# Substitutions in a minibinder against eIF5

The target is eukaryotic translation initiation factor 5 (eIF5).

Target sequence: MSVNVNRSVSDQFYRYKMPRLIAKVEGKGNGIKTVIVNMVDVAKALNRPPTYPTKFFGCELGAQTQFDTKNDRYIVNGSHEANKLQDMLDGFIKKFVLGY

Starting binder sequence: MDERLLRRFLRAVRRGDEARAQRVIRRYVRRNPREDIMAFAREALRRSNGEGRRIMALFVLMEVDESLGERFIRLFDRFQ

The two are predicted to dock like this:
């Protein structure tokens, strides 16, 4: 792949038409957490289990994660903005979907 | 290092049996507290053939302790 890695990730994203992450912050104080409400749809577009990008976010943020697969809830502890998580998802795609 | 459990882990990864791989690594950690999980991870990642199998192995290892996840990712990067 070329040195234009961000363009290459965008090209692959364009080709597969992945939905953007939708994140909802729940709770208050030390119990605050971020629920990625469409992680199943995003992961389906990537052909990866939804636990993989969620766990990757936890490692990148230094945050604990939780998986409630019965209710399709994929959780990262702490308050995190959807656009920041979307940027981190590009890193996941680069490393684990495209193989950089 | 517990080579029997390492071989069981690798067999589960080759079969794509994530649940069994998870059970094996949990047993390894239980029997080998605070010893050589990084050595186990290094060999598990080195011996997992194919990107899909090594990726599964990585994410099973990351379930052991989220504080070690970044270290496991760096180890994974060495075998790319």
């Amino acid at each position: 792949m070329s040195v234009n890695v961000n363009r290459s990730v965008s090209d692959q994203f364009y080709r597969y038409k992945m939905p953007r992450l939708i994140a909802k912050v729940e709770g208050k104080g030390n119990g605050i957490k971020t629920v990625i409400v469409n992680m199943v749809d995003v992961a389906k577009a990537l052909n990866r289990p939804p636990t993989y990008p969620t766990k990757f976010f936890g490692c990148e943020l230094g945050a604990q994660t939780q998986f409630d697969t019965k209710n399709d809830r994929y959780i990262v502890n702490g308050s995190h903005e959807a656009n920041k998580l979307q940027d981190m998802l590009d890193g996941f795609i680069k490393k684990f979907v495209l193989g950089y | 290092m517990d080579e029997r459990l390492l071989r069981r882990f690798l067999r589960a990864v080759r079969r794509g049996d994530e649940a069994r791989a998870q059970r094996v690594i949990r047993r390894y950690v239980r029997r080998n507290p605070r010893e050589d999980i990084m050595a186990f991870a290094r060999e598990a990642l080195r011996r997992s053939n194919g990107e899909g199998r090594r990726i599964m192995a990585l994410f099973v290892l990351m379930e052991v302790d989220e504080s070690l996840g970044e270290r496991f990712i760096r180890l994974f990067d060495r075998f790319q």

All structures and outcomes here are computed predictions, not laboratory measurements.

## Variant 1

Q: What does the binder change D2S+V64L+E70K+F76Y mean for target engagement?

A: Engagement is predicted to strengthen, making this the current lead. In binder helix 5, E70 only grazes target C59, whereas K70 rests against C59 and E60, where a positive charge plausibly fits better. Y76 keeps the contact with target F96, and loop positions 2 and 64 make no lasting contact. Binder E66 loses its salt bridge to target K55. No single substitution can take the credit.

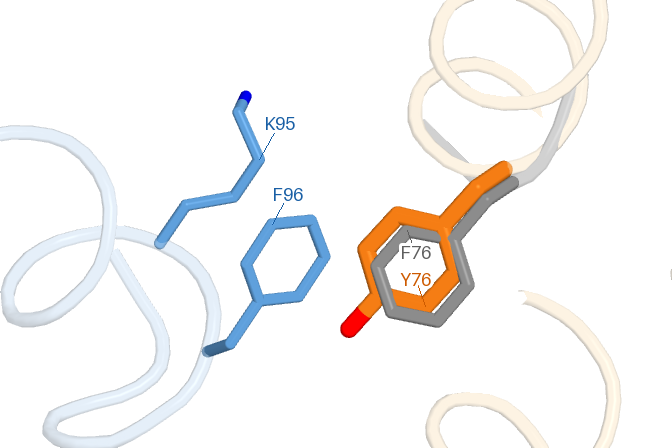
F76Y beside target K95 and F96, with the old side chain gray, the new one orange and target residues blue. Only one of the repeated predictions is pictured each time, with dashes for its possible hydrogen bonds; the text follows the consensus of the predictions, so the two can differ.

## Variant 2

Q: Is L58F+F59K a stronger binder than the current lead?

A: No, it is predicted to be far weaker, with no reliable placement on the target. In the lead's helix 4, L58 meets target F96, and F59 nestles among target Y52, K55, F92 and F96. Lysine probably suits this largely aromatic patch poorly.

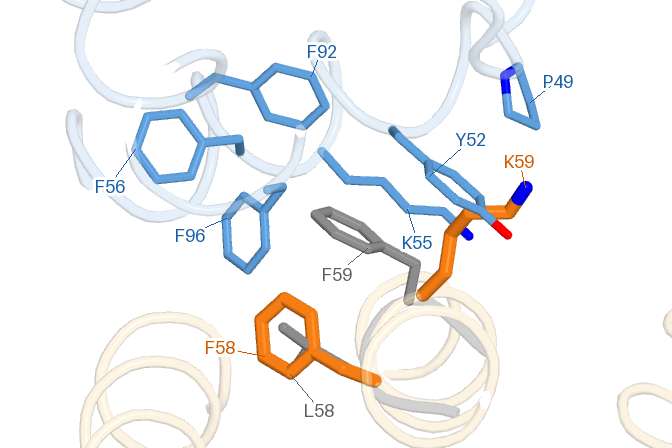
L58F+F59K overlaid on the lead's pose, near target Y52, K55, F92 and F96.

## Variant 3

Q: Does L58I+E63G reduce the binder's affinity?

A: Yes, predicted affinity falls. In helix 4, I58 loses leucine's contact with target F96, and glycine removes E63's salt bridge to target K55. The binder shifts and brings its M56 against target K95 and F96, apparently without making up the loss.

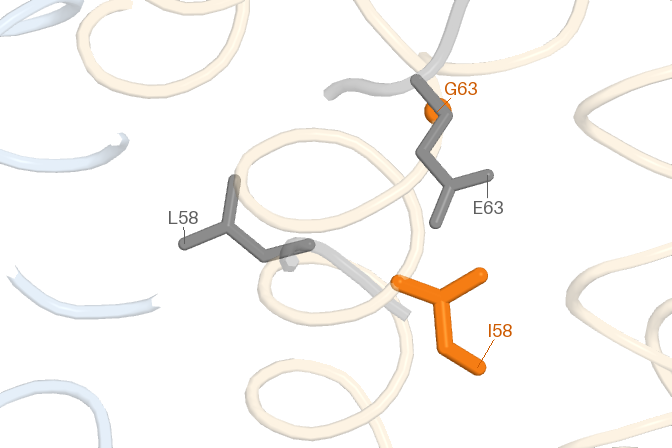
L58I+E63G, with the earlier binder overlaid on the new pose.

## Variant 4

Q: Is G69P+I73A tolerated without loss of affinity?

A: No, modelled affinity drops sharply and the pose becomes uncertain. In the lead, G69 skims target C59, while I73 lies against target F56, C59 and K95. Alanine removes most of that nonpolar bulk, and proline may distort helix 5.

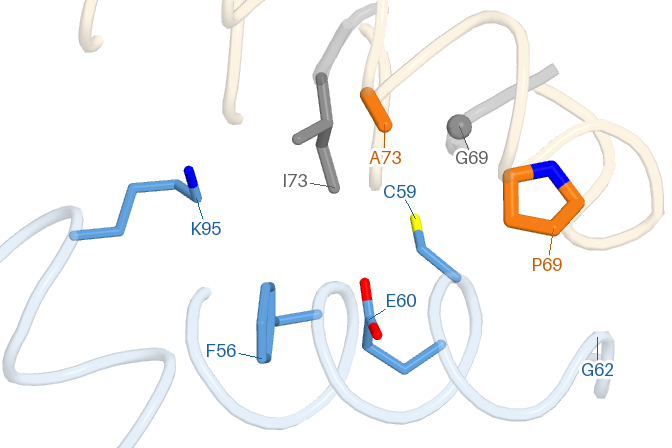
G69P+I73A overlaid on the lead's pose, near target F56, C59 and K95.

## Variant 5

Q: Would I25L+P33S+A57G+F59P be a gain or a loss for binding?

A: A large predicted loss, with a different pose. Only position 59 steadily contacts the target, and proline there keeps target Y52 and K55 but loses F92 and F96. Glycine and proline may also destabilize helix 4.

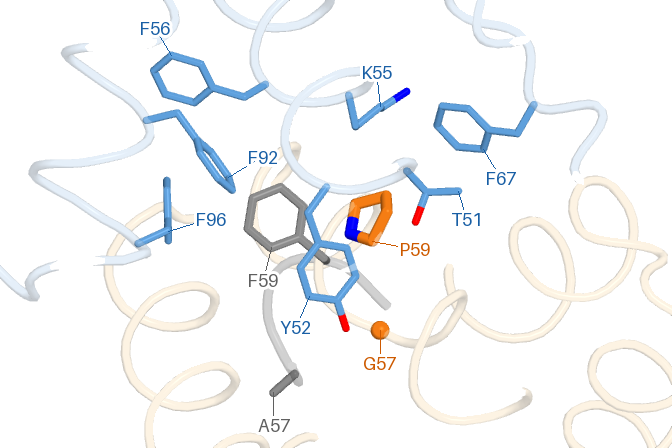
A57G+F59P with target Y52, K55, F92 and F96.

## Variant 6

Q: In which direction does I55L+L58V+F59Y+Y76Q shift affinity?

A: Steeply downward in the prediction, leaving no dependable pose. All four original binder residues touch target F96, and I55 and F59 also meet target Y52. Reshaping them together probably spoils the fit around those rings.

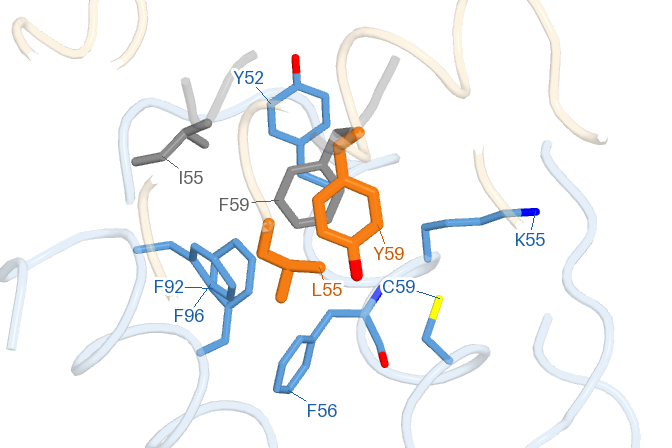
I55L+F59Y with target Y52, K55, F92 and F96.

## Variant 7

Q: How does F59W+D77N affect target engagement?

A: Much weaker engagement is expected, and the binder's placement is unclear. Tryptophan may be too bulky for the space between target Y52 and F96. In helix 5, neutral asparagine cannot preserve D77's salt bridge to target K95.

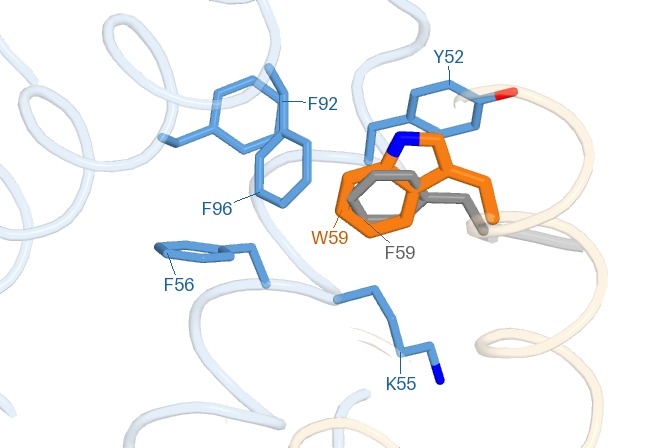
F59W among target Y52, K55, F56, F92 and F96.

## Variant 8

Q: Does E51G+F59H+E63D+D77L bind more strongly than the current lead?

A: No, computed binding is far weaker, without a trustworthy pose. Histidine is more polar than binder F59, and two salt bridges are at stake: binder E63 to target K55, and binder D77 to target K95. Binder E51 has only marginal contacts to lose.

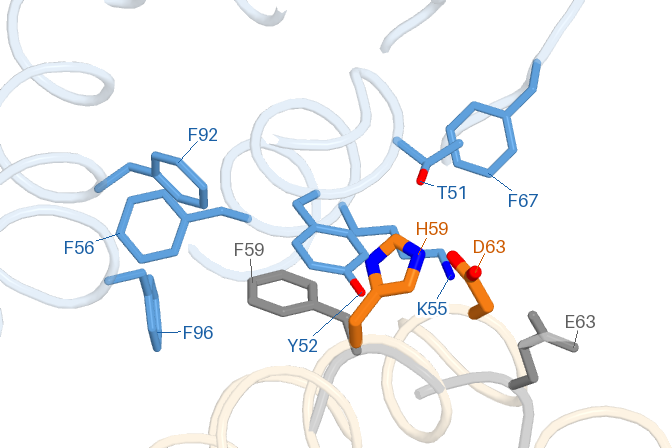
F59H+E63D overlaid on the lead's pose, near target Y52, K55 and F96.

## Variant 9

Q: Does F59I+Y76E lower affinity for the target?

A: Yes, predicted affinity falls greatly, and no clear pose emerges. Both original binder rings lean on target F96, one from helix 4 and one from helix 5. Isoleucine lacks their flat face, and glutamate is probably unwelcome beside that nonpolar residue.

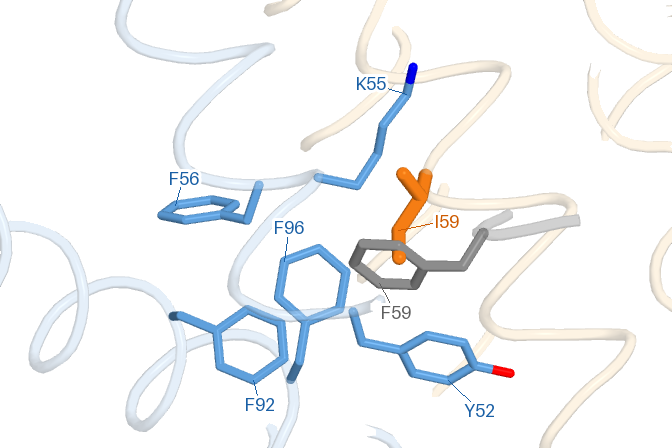
F59I among target Y52, K55, F56, F92 and F96.

## Variant 10

Q: Can the binder take M62E+G69K without losing affinity?

A: No, the modelled loss is large and the pose unreliable. The lead's M62, in helix 4, lies against target K55 and C59. Glutamate could pair with a lysine, but methionine's nonpolar packing may matter more. Binder K69 might also crowd target C59.

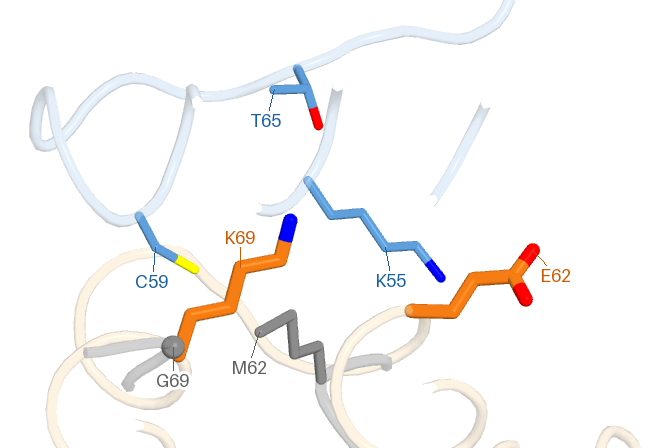
M62E+G69K overlaid on the lead's pose, near target K55, C59 and T65.

## Variant 11

Q: Is E18F+F59S a gain or a loss for binding?

A: A heavy predicted loss, with no settled placement. Binder E18, in helix 2, hydrogen-bonds to target Y52, which a phenylalanine side chain cannot do. Serine at 59 is probably too small and polar to cover the target's aromatic patch.

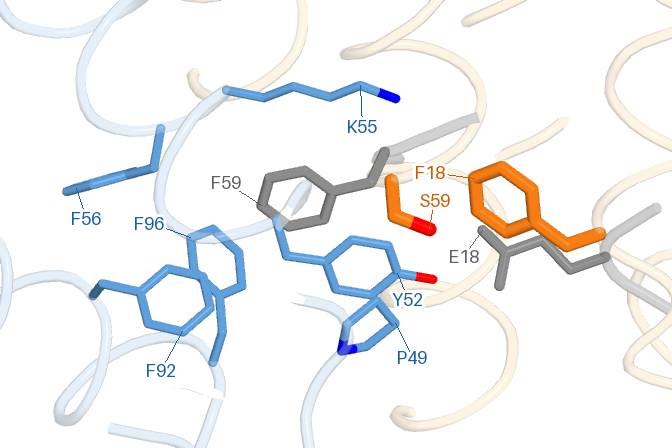
E18F+F59S overlaid on the lead's pose, near target P49, Y52 and F96.

## Variant 12

Q: Which way does E51D+L58Q move affinity?

A: Strongly upward in the prediction, and this becomes the current lead. In helix 4, Q58 keeps the contact with target F96, adds target Y52 and hydrogen-bonds to target R48. Glutamine seems to suit this polar edge of the patch by combining packing with an amide tip. D51 has no lasting contact, though its contribution cannot be separated.

The pose also shifts. Binder R54 now meets target F96 and G99, and binder L61 meets target C59. Binder I55 leaves target Y52 and F96, and binder F59 now only brushes Y52.

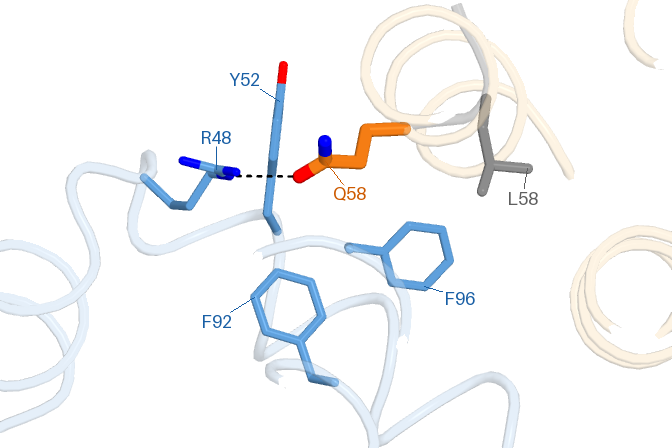
L58Q with target R48, Y52, F92 and F96.

## Variant 13

Q: What is the consequence of A57W+L64E+D65Y+I73M for engagement?

A: It is predicted to weaken greatly, leaving the pose in doubt. The lead's I73 sits against target F56, E60 and K95, and loop residue L64 makes a backbone hydrogen bond to target K55. Binder A57 and D65 only skim the target. Large rings there may crowd the interface, and methionine may fit less snugly at 73.

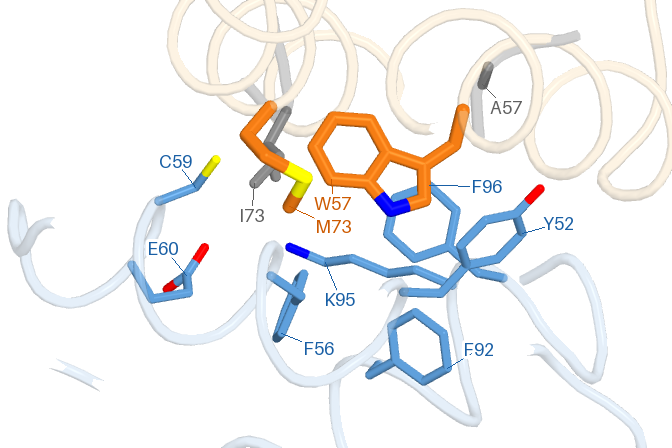
A57W+I73M with target F56, E60, K95 and F96.

## Variant 14

Q: Is R54A+D77N a stronger binder than the current lead?

A: No, it is modelled as far weaker, with no convincing pose. In helix 4, R54 stretches along target F96, V97 and G99, which alanine is too short to do. D77N removes the charge paired with target K95. Either loss could be responsible.

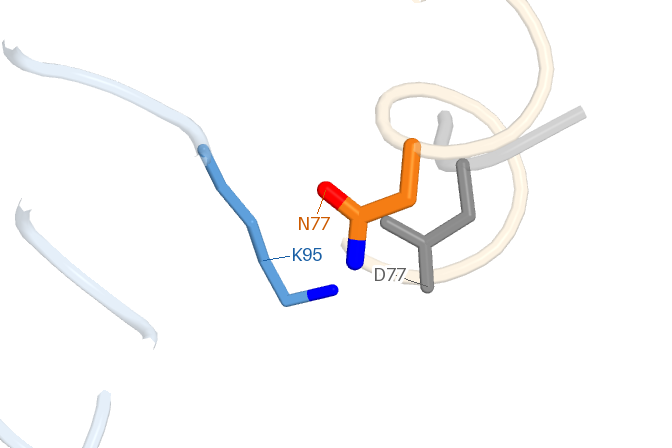
D77N overlaid on the lead's pose, beside target K95.

## Variant 15

Q: Does E66L+Q80I reduce affinity?

A: Yes, by a wide predicted margin. In helix 5, L66 still touches target G58, C59 and Q64, but loses glutamate's salt bridge to target K55 and hydrogen bonds to the backbone and side chain of target T65. Terminal I80 settles against target Y100, while binder Q58 loses its hydrogen bond to target R48. The added packing apparently cannot replace these polar links.

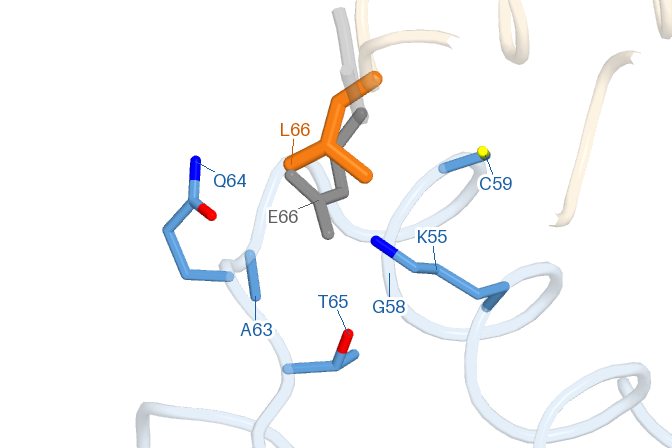
E66L with target K55, G58, C59, Q64 and T65.

## Variant 16

Q: Is Q58V+F59I+I73M+D77L tolerated with affinity intact?

A: No, computed affinity falls steeply and placement is uncertain. Valine cannot make Q58's hydrogen bond to target R48, nor leucine D77's salt bridge to target K95. Altered packing at binder positions 59 and 73 may add to the cost.

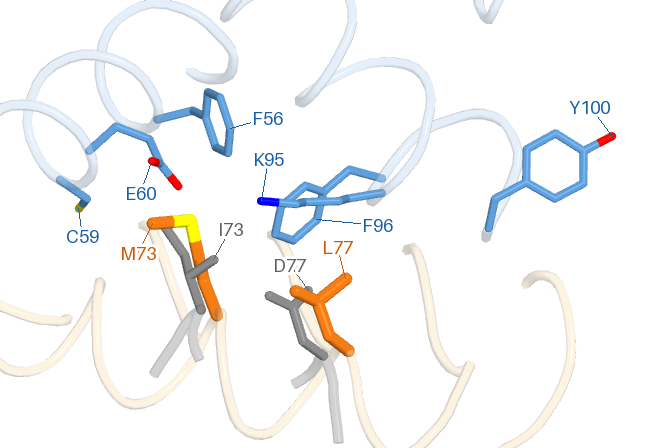
I73M+D77L with target F56, E60, K95 and F96.

## Variant 17

Q: Would Q22Y+D77L be a gain or a loss for binding?

A: A large loss is predicted, without a reliable pose. Binder Q22, in helix 2, only grazes target Y52, so losing D77's salt bridge to target K95 is a plausible cause. Crowding by the new tyrosine is also possible.

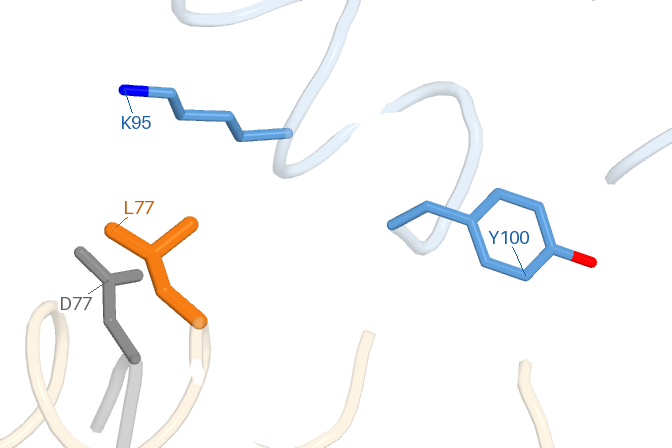
D77L beside target K95 and Y100.

## The best design and what this target wants

Variant 12 is best overall, with far stronger predicted binding than the start. It carries D2S+E51D+L58Q+V64L+E70K+F76Y.

Final sequence: MSERLLRRFLRAVRRGDEARAQRVIRRYVRRNPREDIMAFAREALRRSNGDGRRIMAQFVLMELDESLGKRFIRLYDRFQ

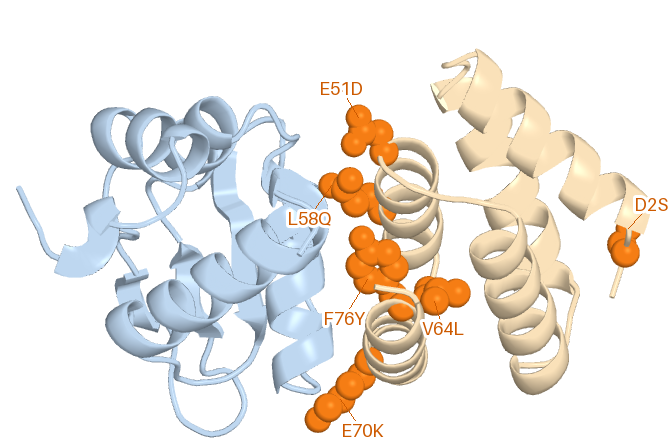
The final complex, with the target pale blue, the binder pale orange and side chains that differ from the start as orange spheres.

The predictions favor a binder whose helices 4 and 5 cover the target's nonpolar surface around Y52, F56, C59 and F96. Binder L61, M62 and I73 supply nonpolar bulk, Y76 an aromatic ring, and R54 a long side chain. At 58, glutamine both packs and hydrogen-bonds to target R48.

Around that core, the predictions favor complementary charges: binder E66 for target K55, with hydrogen bonds to target T65; binder D77 for target K95; and binder R74 for target E60.

They disfavor removing the acids at binder positions 66 and 77, shrinking 54 or 73, charging 62, or putting proline in the interface helices. Every variant replacing binder F59 also fares far worse, although its slight contact in the final pose does not explain that preference. Because substitutions always come in groups, each of these single-position preferences remains an inference.